# A nanobody against an orchid MADS-box protein, mutation by mutation

The target is MADS-box transcription factor 21 from the orchid Dendrobium catenatum, a member of a family of DNA-binding plant proteins. The chain modeled here may be only one domain of it.

Target sequence: MGRVKLEIKKIENNINRQVTFSKRRNGLIKKAYELSVLCDIDIALIMFSPSGRLSSFSGRRRIEDVIEKCINMREHDKGGAKLDKMDKDVSWHQF

The binder is a nanobody, a single antibody domain that reaches its target mostly through three loops, CDR1 to CDR3. Residues are numbered straight along each chain as shown, not by an antibody scheme.

Starting design: QVQLVETGGGLVQAGGSLRLSCAASGRASGLVLMAWFRQAPGTEREFVALILKTGITGYADSVKGRFVISRDNDKNMAYLQMNSLKSEDTAIYYCGAARYIPPGDYPVEDIFDYWGQGTQVTVSS

This is the structural model for those sequences.
Amino acid sequence: MGRVKLEIKKIENNINRQVTFSKRRNGLIKKAYELSVLCDIDIALIMFSPSGRLSSFSGRRRIEDVIEKCINMREHDKGGAKLDKMDKDVSWHQF
Amino acid sequence: QVQLVETGGGLVQAGGSLRLSCAASGRASGLVLMAWFRQAPGTEREFVALILKTGITGYADSVKGRFVISRDNDKNMAYLQMNSLKSEDTAIYYCGAARYIPPGDYPVEDIFDYWGQGTQVTVSS
């Protein structure tokens, strides 16, 4: 049997949506952990469910420390810091 | 020690707008997360919106597209702009704040150590 083409759209059934979120969240966290170790980067994941749950992960640094690192980079740039000071592998995404 | 004070509540007609403010005082510069919750009579307190110190936001489905949370990190303020208000938005609105985001999976309400006293919002039809 051939591979089914997955369409990326909102799952309407609440139970199926929760099951999919849990499985994909766990896989994403596993990949984020691997990335943090293999590439020696600071990473923080914060996932918020509209139903009022929060799922979070970070590697070696606490989540709040990664957040402060991101803020301090931007404040340092705003404060006229030299542009030749290259930032490291800190990133985040908003959905 | 952090104290939160909400302002801006009041009576408003359905379809109208209101802006809530939350002022954080004390050791407020380390608040990585601020949020609004609400509680209507006879119901459990429910999540409305949250905002990280980075500016990243999250919303409950019931308010998405109508409410906008924002914050001013320099002033330690959080705001909730409420548009297209409905009678079901009538509630006491509470500001919450957190210094830490522990890793894991948990109800978002459990993260908040600091709470305001609340401000009443009444939406009349």
């Amino acid at each position: 049997m051939g591979r089914v083409k997955l369409e990326i759209k909102k799952i309407e059934n609440n139970i199926n949506r929760q099951v999919t979120f849990s499985k994909r969240r766990n896989g994403l966290i596993k990949k984020a952990y691997e990335l943090s170790v293999l590439c020696d980067i600071d990473i923080a994941l914060i996932m918020f469910s509209p139903s009022g749950r929060l799922s979070s992960f970070s590697g070696r640094r606490r989540i709040e420390d990664v957040i402060e690192k991101c803020i301090n980079m931007r404040e340092h740039d705003k404060g006229g810091a030299k542009l030749d000071k290259m930032d490291k592998d800190v990133s985040w995404h908003q959905f | 020690q952090v104290q939160l004070v909400e302002t801006g509540g009041g009576l408003v007609q359905a379809g109208g707008s209101l802006r809530l403010s939350c002022a954080a005082s004390g050791r407020a510069s380390g608040l990585v997360l601020m949020a609004w919750f609400r509680q209507a009579p006879g119901t459990e307190r429910e999540f409305v919106a949250l905002i990280l110190k980075t500016g990243i936001t999250g919303y409950a489905d019931s308010v998405k597209g109508r409410f906008v949370i924002s914050r001013d990190n320099d002033k330690n303020m959080a705001y909730l702009q409420m548009n297209s208000l409905k009678s079901e938005d009538t509630a006491i609105y509470y500001c919450g704040a957190a210094r830490y985001i522990p890793p894991g999976d948990y109800p978002v309400e459990d993260i908040f150590d600091y709470w305001g006293q609340g401000t009443q919002v009444t939406v009349s039809s």

Every structure and binding effect below comes from computation; nothing was measured at the bench.

In the starting model, CDR3 does much of the work. Its D105 forms salt bridges with target R25 and R53, while G104, Y106 and V108 pair backbone to backbone with target S56, L54 and G52, a strand-like arrangement. Y106 and V108 also pack against that strand. CDR2 covers a neighboring patch: K53 forms a salt bridge with E68 on a target helix, T54 sits against I71, L50 reaches F48, and I56 lies on W92 and Q94 in a loop near the target's C-terminal end. V32 in CDR1 and Y100 in CDR3 both rest on E64.

## 1. I56N

The first mutation is in CDR2. I56 is a greasy side chain resting on target W92 and Q94. If this binder is edited by I56N, it is predicted to bind the target more strongly, so N56 enters the current lead.

In the model, N56 gives up W92 but keeps its contact with Q94 and adds a hydrogen bond to it. Polarity is the likely reason: asparagine can satisfy the polar end of Q94, which isoleucine cannot.

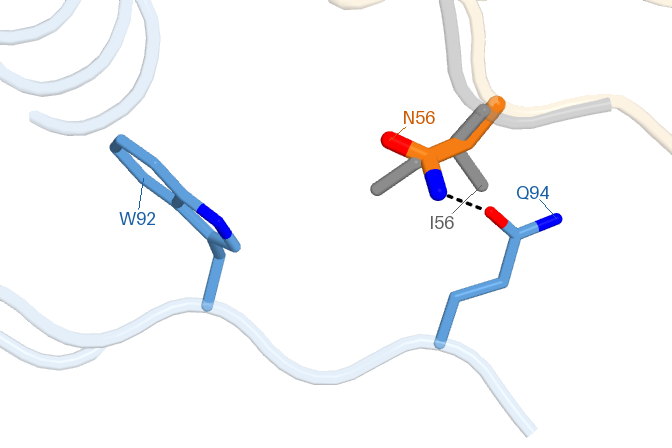
Close-up of I56N with target residues W92 and Q94; the old side chain is gray, the new one orange and the target blue. Dashes in these pictures mark polar contacts in a single prediction; the text counts only contacts that most of the models share.

## 2. L52I + T54V + G58L + Y106L

Three of these mutations are in CDR2 and one is in CDR3. L52 packs on target I46, T54 packs on I71 and makes a backbone hydrogen bond to R74, G58 only grazes F48, and Y106 packs on L54 while pairing with its backbone. The combination likely makes a looser binder than the current lead, which stays as it is.

I52 now leans on I67 instead of I46, V54 keeps its contacts and adds R74, and L58 packs on F48. L106 keeps the backbone pairing but loses the side-chain packing on L54. That lost aromatic contact may contribute, though four mutations together can't be separated.

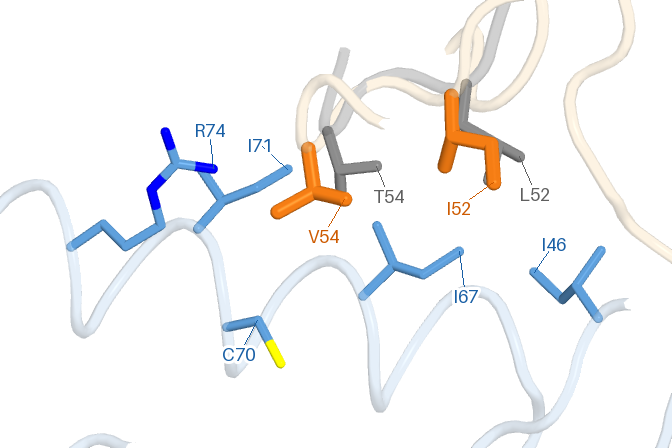
Close-up of T54V and L52I with target residues I46, I67, C70, I71 and R74.

## 3. L50F + Y59W + G104K + D105N

In the current lead, L50 packs on target F48 and Y59 lightly touches F48 and P50. G104 hydrogen-bonds with S56 through its backbone, and D105 holds R25 and R53 by charge, with further hydrogen bonds to R53 and S55. Once this variant is adopted, the binder is predicted to bind the target far more loosely, so it is dropped.

The model gives no trustworthy placement for the variant, so there are no new contacts to read. One possible factor is the long, charged lysine at 104, where glycine had no side chain at all, but the other three changes could matter as much.

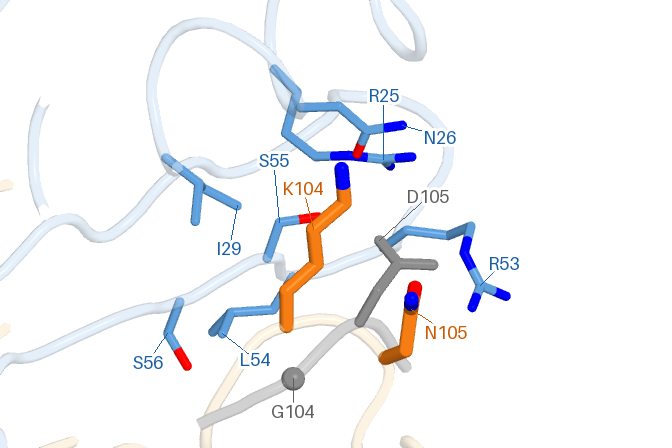
Close-up of D105N and G104K, laid onto the earlier design's pose, with target residues R25, N26, I29, R53, L54, S55 and S56.

## 4. V108A

V108, in CDR3, packs on target F48, G52 and L54 and pairs with the backbone of G52. When V108A is modeled, the computed complex with the target is essentially unaffected, and the lead keeps its valine.

A108 holds on to the backbone pairing and to L54 but no longer packs on F48 or G52. Nearby, binder F47 picks up G52 and I111 picks up L54. Alanine is smaller but still nonpolar, which probably explains why so little changes.

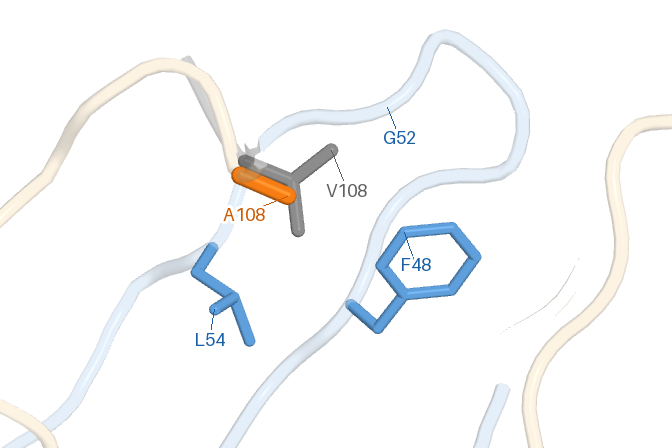
Close-up of V108A with target residues F48, G52 and L54.

## 5. N56L

This returns to position 56, where N56 hydrogen-bonds to target Q94 and packs on it. For the binder in complex with the target, N56L is predicted to be an affinity-reducing change, so N56 stays.

L56 has no steady contact with the target. Leucine can't hydrogen-bond through its side chain, so the likely cost is the lost partner for Q94. This agrees with the first comparison, where isoleucine also came out behind asparagine.

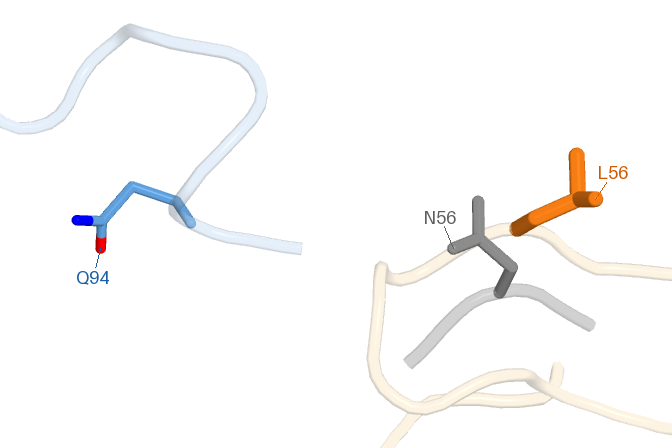
Close-up of N56L with target residue Q94.

## 6. T54I + T57A

T54 packs on target I71, with a backbone hydrogen bond to R74, and T57 just brushes Q94. If this binder is edited by T54I + T57A, it is predicted to bind the target just as strongly as before, and neither mutation is carried forward.

I54 keeps I71 and the backbone bond and also packs on R74, while A57 has no steady contact. The extra nonpolar surface at 54 suits I71, but T57 had little contact to lose, so a near tie is unsurprising.

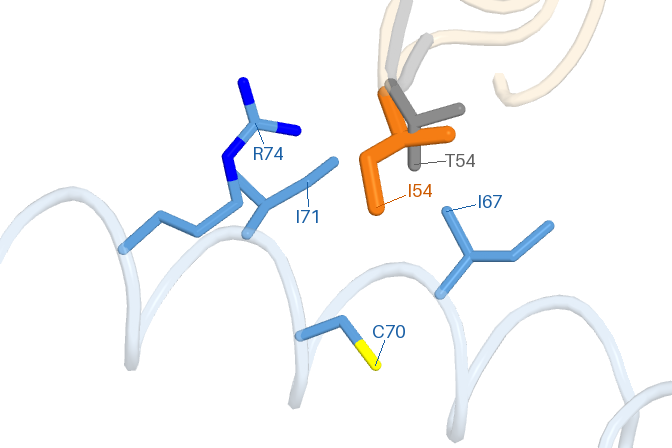
Close-up of T54I with target residues I67, C70, I71 and R74.

## 7. T57L + G104S

T57 again has only its light touch on target Q94, while G104 makes its backbone hydrogen bonds with S56. This pair likely makes a much looser binder than the current lead, which is unchanged.

No reliable pose comes out of the model, so the contacts can't explain the drop. Both mutations add size, and even serine is larger than glycine, but which one does the harm is open.

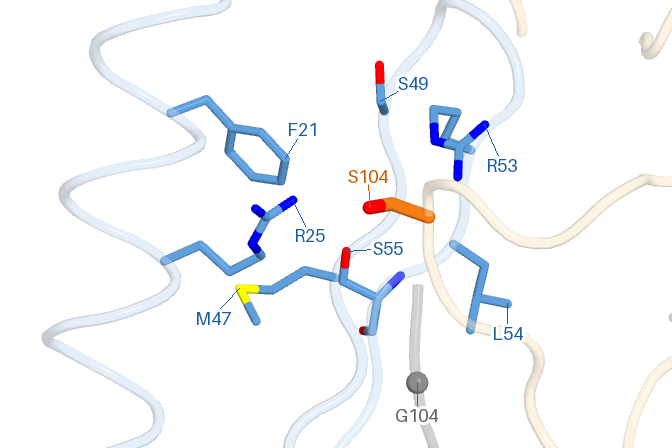
Close-up of G104S, laid onto the earlier design's pose, with target residues F21, R25, M47, S49, R53, L54 and S55.

## 8. T54I + N56G + Y59G + Y100G

T54 sits on target I71, N56 hydrogen-bonds to Q94, Y59 lightly touches F48 and P50, and Y100 in CDR3 packs on E64. Once this variant is adopted, the binder is predicted to bind the target more tightly, and all four mutations join the current lead.

I54 now packs on W92 as well as I71 and keeps its backbone bond to R74. The three glycines only graze their old neighbors. The larger nonpolar side chain at 54 may help, but the contacts alone don't explain a gain that comes with so much trimming.

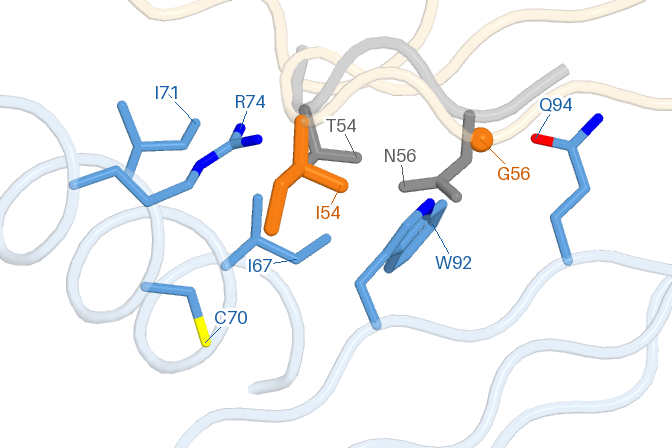
Close-up of T54I and N56G with target residues I67, C70, I71, R74, W92 and Q94.

## 9. K53H + I54Y + D105H + V108N

K53 forms a salt bridge with target E68 and packs on I71, and I54 packs on I71 and W92. D105 bridges R25 and R53, and V108 packs on G52 and L54 beside its backbone pairing. When this combination is modeled, the complex is predicted to be strongly destabilized, and the lead stands.

The pose can't be trusted, so no contacts are available for the new residues. Replacing D105 removes a negative charge that faces two arginines, a plausible contributor among four.

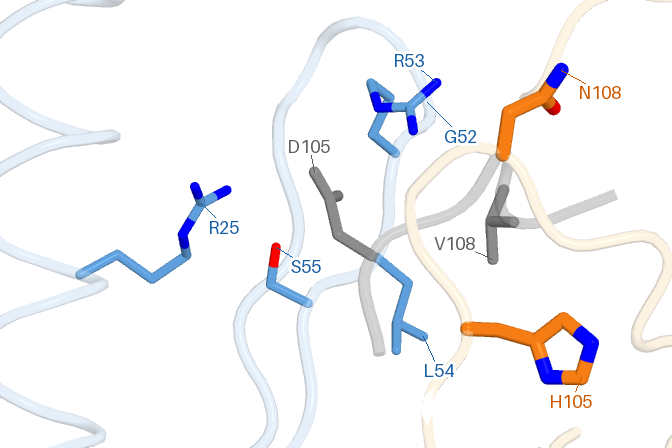
Close-up of V108N and D105H, laid onto the earlier design's pose, with target residues R25, G52, R53, L54 and S55.

## 10. I54P

I54 packs on target I71 and W92 and makes a backbone hydrogen bond to R74. For the binder in complex with the target, I54P is predicted to be an affinity-reducing change, and isoleucine is kept.

P54 still packs on I71 and W92 and even adds I67. What disappears is the backbone bond to R74, along with the packing of the neighboring K53 on E68. Since the nonpolar contacts survive, the missing backbone bond is the likelier reason.

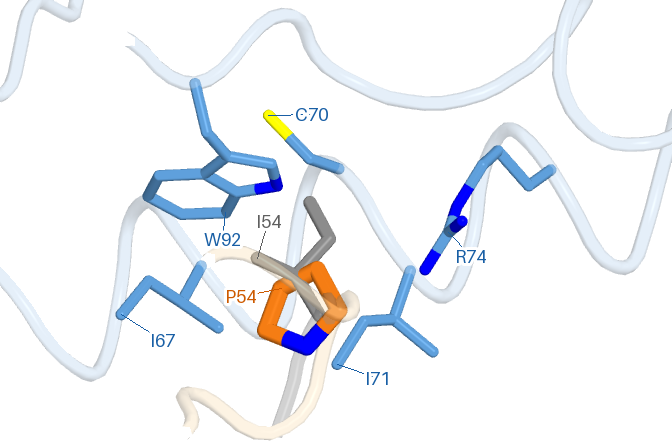
Close-up of I54P with target residues I67, C70, I71, R74 and W92.

## 11. T57A + F112M

In the current lead, T57 hydrogen-bonds to target Q94 through both backbone and side chain. F112, late in CDR3, has no steady contact. If this binder is edited by T57A + F112M, it is predicted to bind the target more strongly, so both mutations are carried forward.

A57 trades the Q94 bonds for packing on H93. Around it, A49 gains F95, I51 gains H93, and the backbone of G55 bonds to H93. M112 still touches nothing steadily. A small nonpolar residue may let CDR2 settle against H93, but the share due to F112M is unknown.

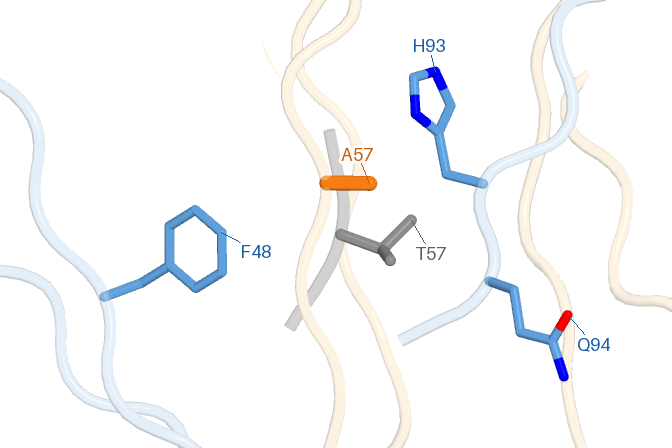
Close-up of T57A with target residues F48, H93 and Q94.

## 12. G104E + Y106F

G104 pairs with the backbone of target S56. Y106 pairs with the backbone of L54, packs on it, and hydrogen-bonds to S56. Together these mutations likely make a much looser binder than the current lead, which is retained.

E104 loses the pairing and merely skims L54, S55 and S56. F106 keeps its backbone pairing but loses both the packing and the bond to S56. Phenylalanine lacks tyrosine's hydroxyl, which accounts for that last loss; how much each mutation costs isn't resolved.

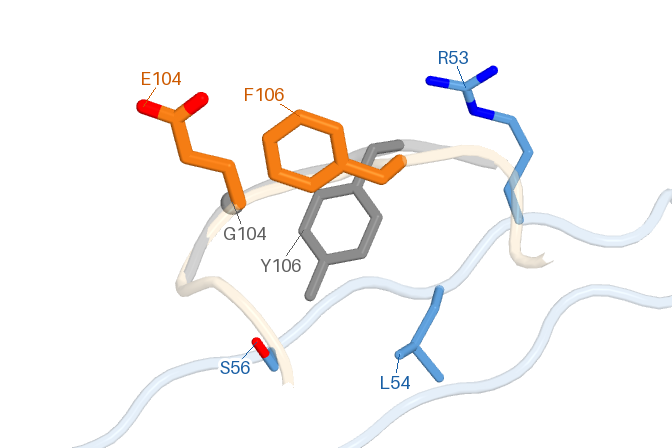
Close-up of Y106F and G104E with target residues R53, L54 and S56.

## 13. A57T + Y106V

A57 packs on target H93, and Y106 has the L54 and S56 contacts just described. Once this variant is adopted, the binder is predicted to bind the target more loosely, so A57 and Y106 remain.

T57 only skims W92 and Q94, and nearby CDR2 contacts with H93 vanish too. V106 keeps just its backbone pairing with L54. Valine has neither an aromatic ring nor a hydroxyl to replace what tyrosine offered, a likely part of the cost, with A57T possibly adding to it.

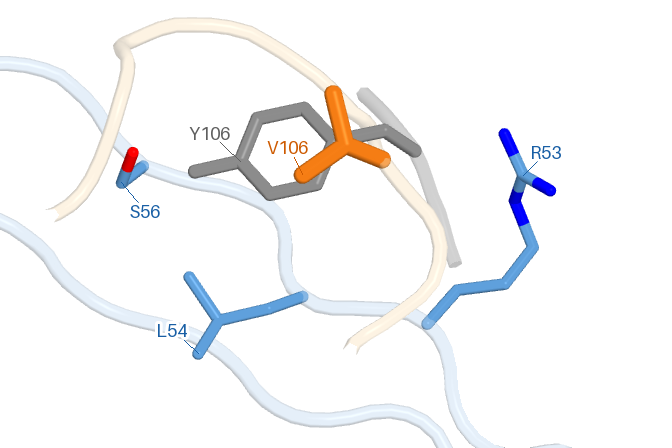
Close-up of Y106V with target residues R53, L54 and S56.

## 14. A57T + G59Y + G100R + Y106V

A57 packs on target H93, G59 grazes F48, P50 and F95, G100 grazes E64, and Y106 holds L54 and S56. When the four mutations are modeled, the complex is predicted to be destabilized, and none is kept.

R100 does form a salt bridge with E64, but it also sits near R62, another positive charge. T57 loses steady contact, Y59 only grazes F48 and P50, and V106 again keeps only the backbone pairing. The whole pose shifts, so blame can't be assigned; the new salt bridge evidently doesn't make up for the rest.

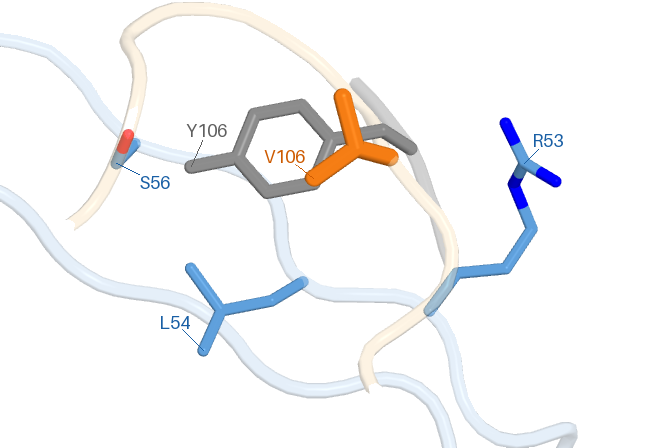
Close-up of Y106V with target residues R53, L54 and S56.

## 15. V108K

V108 packs on target G52 and L54 and pairs with the backbone of G52. For the binder in complex with the target, V108K is predicted to be a strongly affinity-reducing change, so valine stays.

K108 packs on F48, and its side chain hydrogen-bonds to the backbone of G52, but the backbone-to-backbone pairing and the L54 packing are gone. A long, charged side chain is probably a poor stand-in for valine in this largely nonpolar spot.

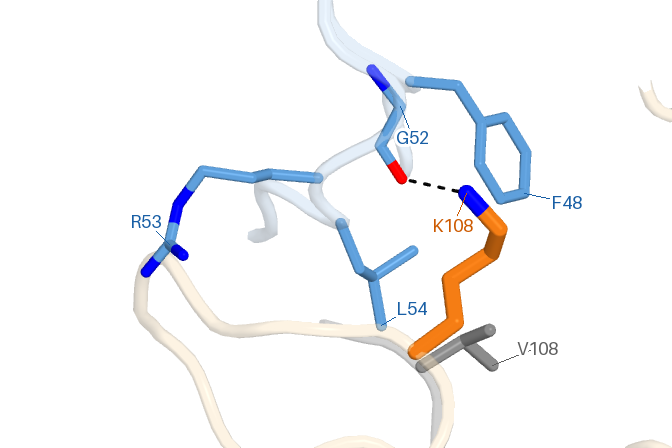
Close-up of V108K with target residues F48, G52, R53 and L54.

## 16. D105Q + V108I

D105 forms salt bridges with target R25 and R53 and hydrogen-bonds to R53 and S55. V108 has its usual packing and pairing. If this binder is edited by D105Q + V108I, it is predicted to bind the target about as strongly, and the lead is unchanged.

Q105 packs on R25 and S55 without the salt bridges. I108 keeps every V108 contact and adds R53. Isoleucine's extra nonpolar bulk may offset the lost charge, though the pair doesn't show this directly.

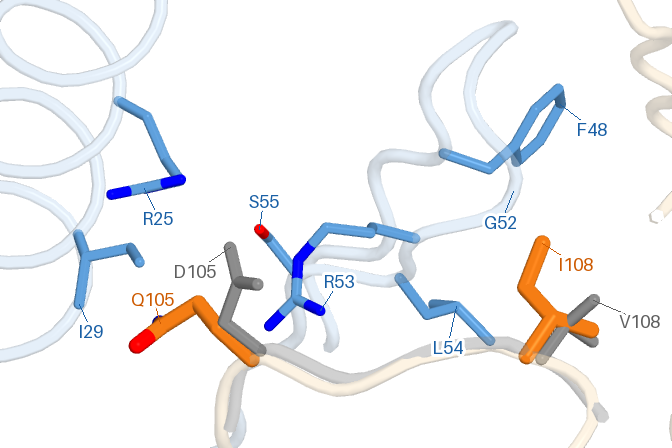
Close-up of D105Q and V108I with target residues R25, I29, F48, G52, R53, L54 and S55.

## 17. D105E

Here D105, with the same salt bridges and hydrogen bonds, changes alone. D105E likely makes the binder neither tighter nor looser than the current lead, and aspartate is kept.

E105 packs on R25 and S55 and hydrogen-bonds to S55, but the modeled salt bridges are not kept, and several CDR2 contacts with H93 and F95 drop out. Glutamate has the same charge on a longer side chain, which may be why the prediction holds level despite the thinner contacts.

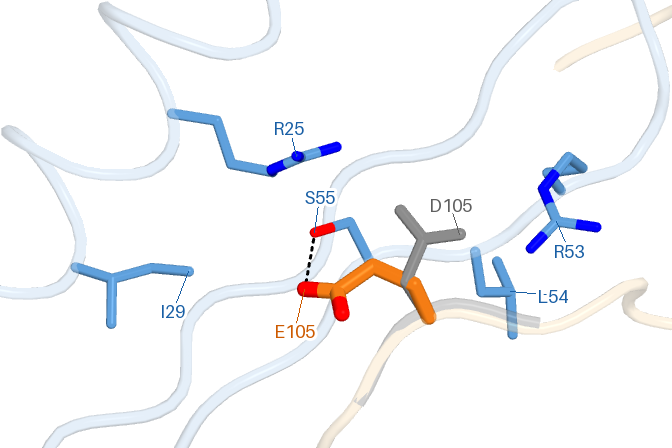
Close-up of D105E with target residues R25, I29, R53, L54 and S55.

## 18. K53R

K53 forms a salt bridge with target E68 and packs on I71. Once K53R is adopted, the binder is predicted to bind the target as before, so lysine stays.

R53 still packs on I71, but the salt bridge to E68 is absent from the model. Arginine keeps the positive charge near E68, a likely reason for the small effect.

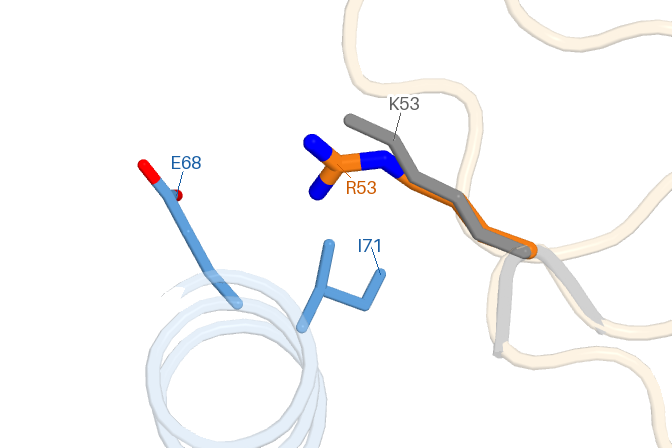
Close-up of K53R with target residues E68 and I71.

## Where the design ends up

The best design is the lead from trial 11. Relative to the start it carries T54I, I56G, T57A, Y59G, Y100G and F112M, and it is predicted to bind far more strongly, with moderate confidence in the modeled interface.

Final design: QVQLVETGGGLVQAGGSLRLSCAASGRASGLVLMAWFRQAPGTEREFVALILKIGGAGGADSVKGRFVISRDNDKNMAYLQMNSLKSEDTAIYYCGAARGIPPGDYPVEDIMDYWGQGTQVTVSS

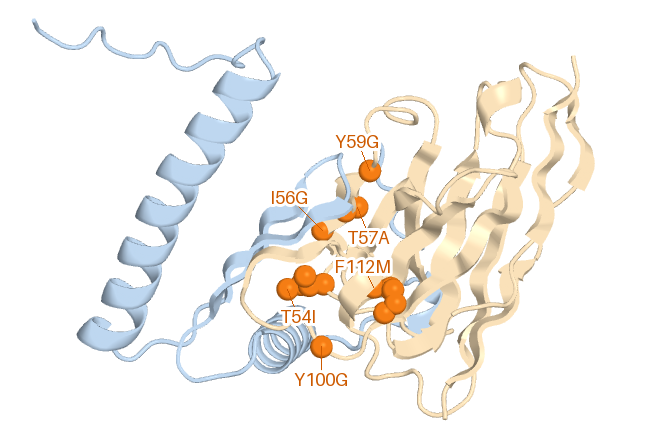
The whole final complex, with the target in pale blue, the binder in pale orange and the side chains that differ from the start as orange spheres.

## What this target wants from a binder

The predictions favor a CDR3 that runs along the target's G52 to S56 strand. Position 106 should stay tyrosine: leucine, phenylalanine and valine all lose contacts there and all appear in weaker designs, though always alongside other mutations. Position 104 looks best as glycine, since lysine, serine and glutamate each appear in much weaker combinations. Position 108 wants a modest nonpolar side chain. Alanine is tolerated alone and isoleucine in a pair, whereas lysine alone is strongly unfavorable. At 105, aspartate makes the richest contacts with R25 and R53, yet glutamate alone and glutamine in a pair come out level, so those salt bridges seem helpful rather than essential.

In CDR2, position 53 favors a positive charge near E68, from lysine or arginine. Position 54 favors isoleucine against I71, with its backbone free to bond R74; avoid proline. Position 56 does better with asparagine than with isoleucine or leucine, and glycine is also accepted within a winning combination. Small alanine at 57 goes with better contacts to H93, and glycines at 59 and 100 are compatible with the best design, but none of these three has been tested alone. Overall, the predictions favor keeping the strand pairing intact, matching charge where the target is charged, and avoiding bulk or charge where the binder's backbone runs close.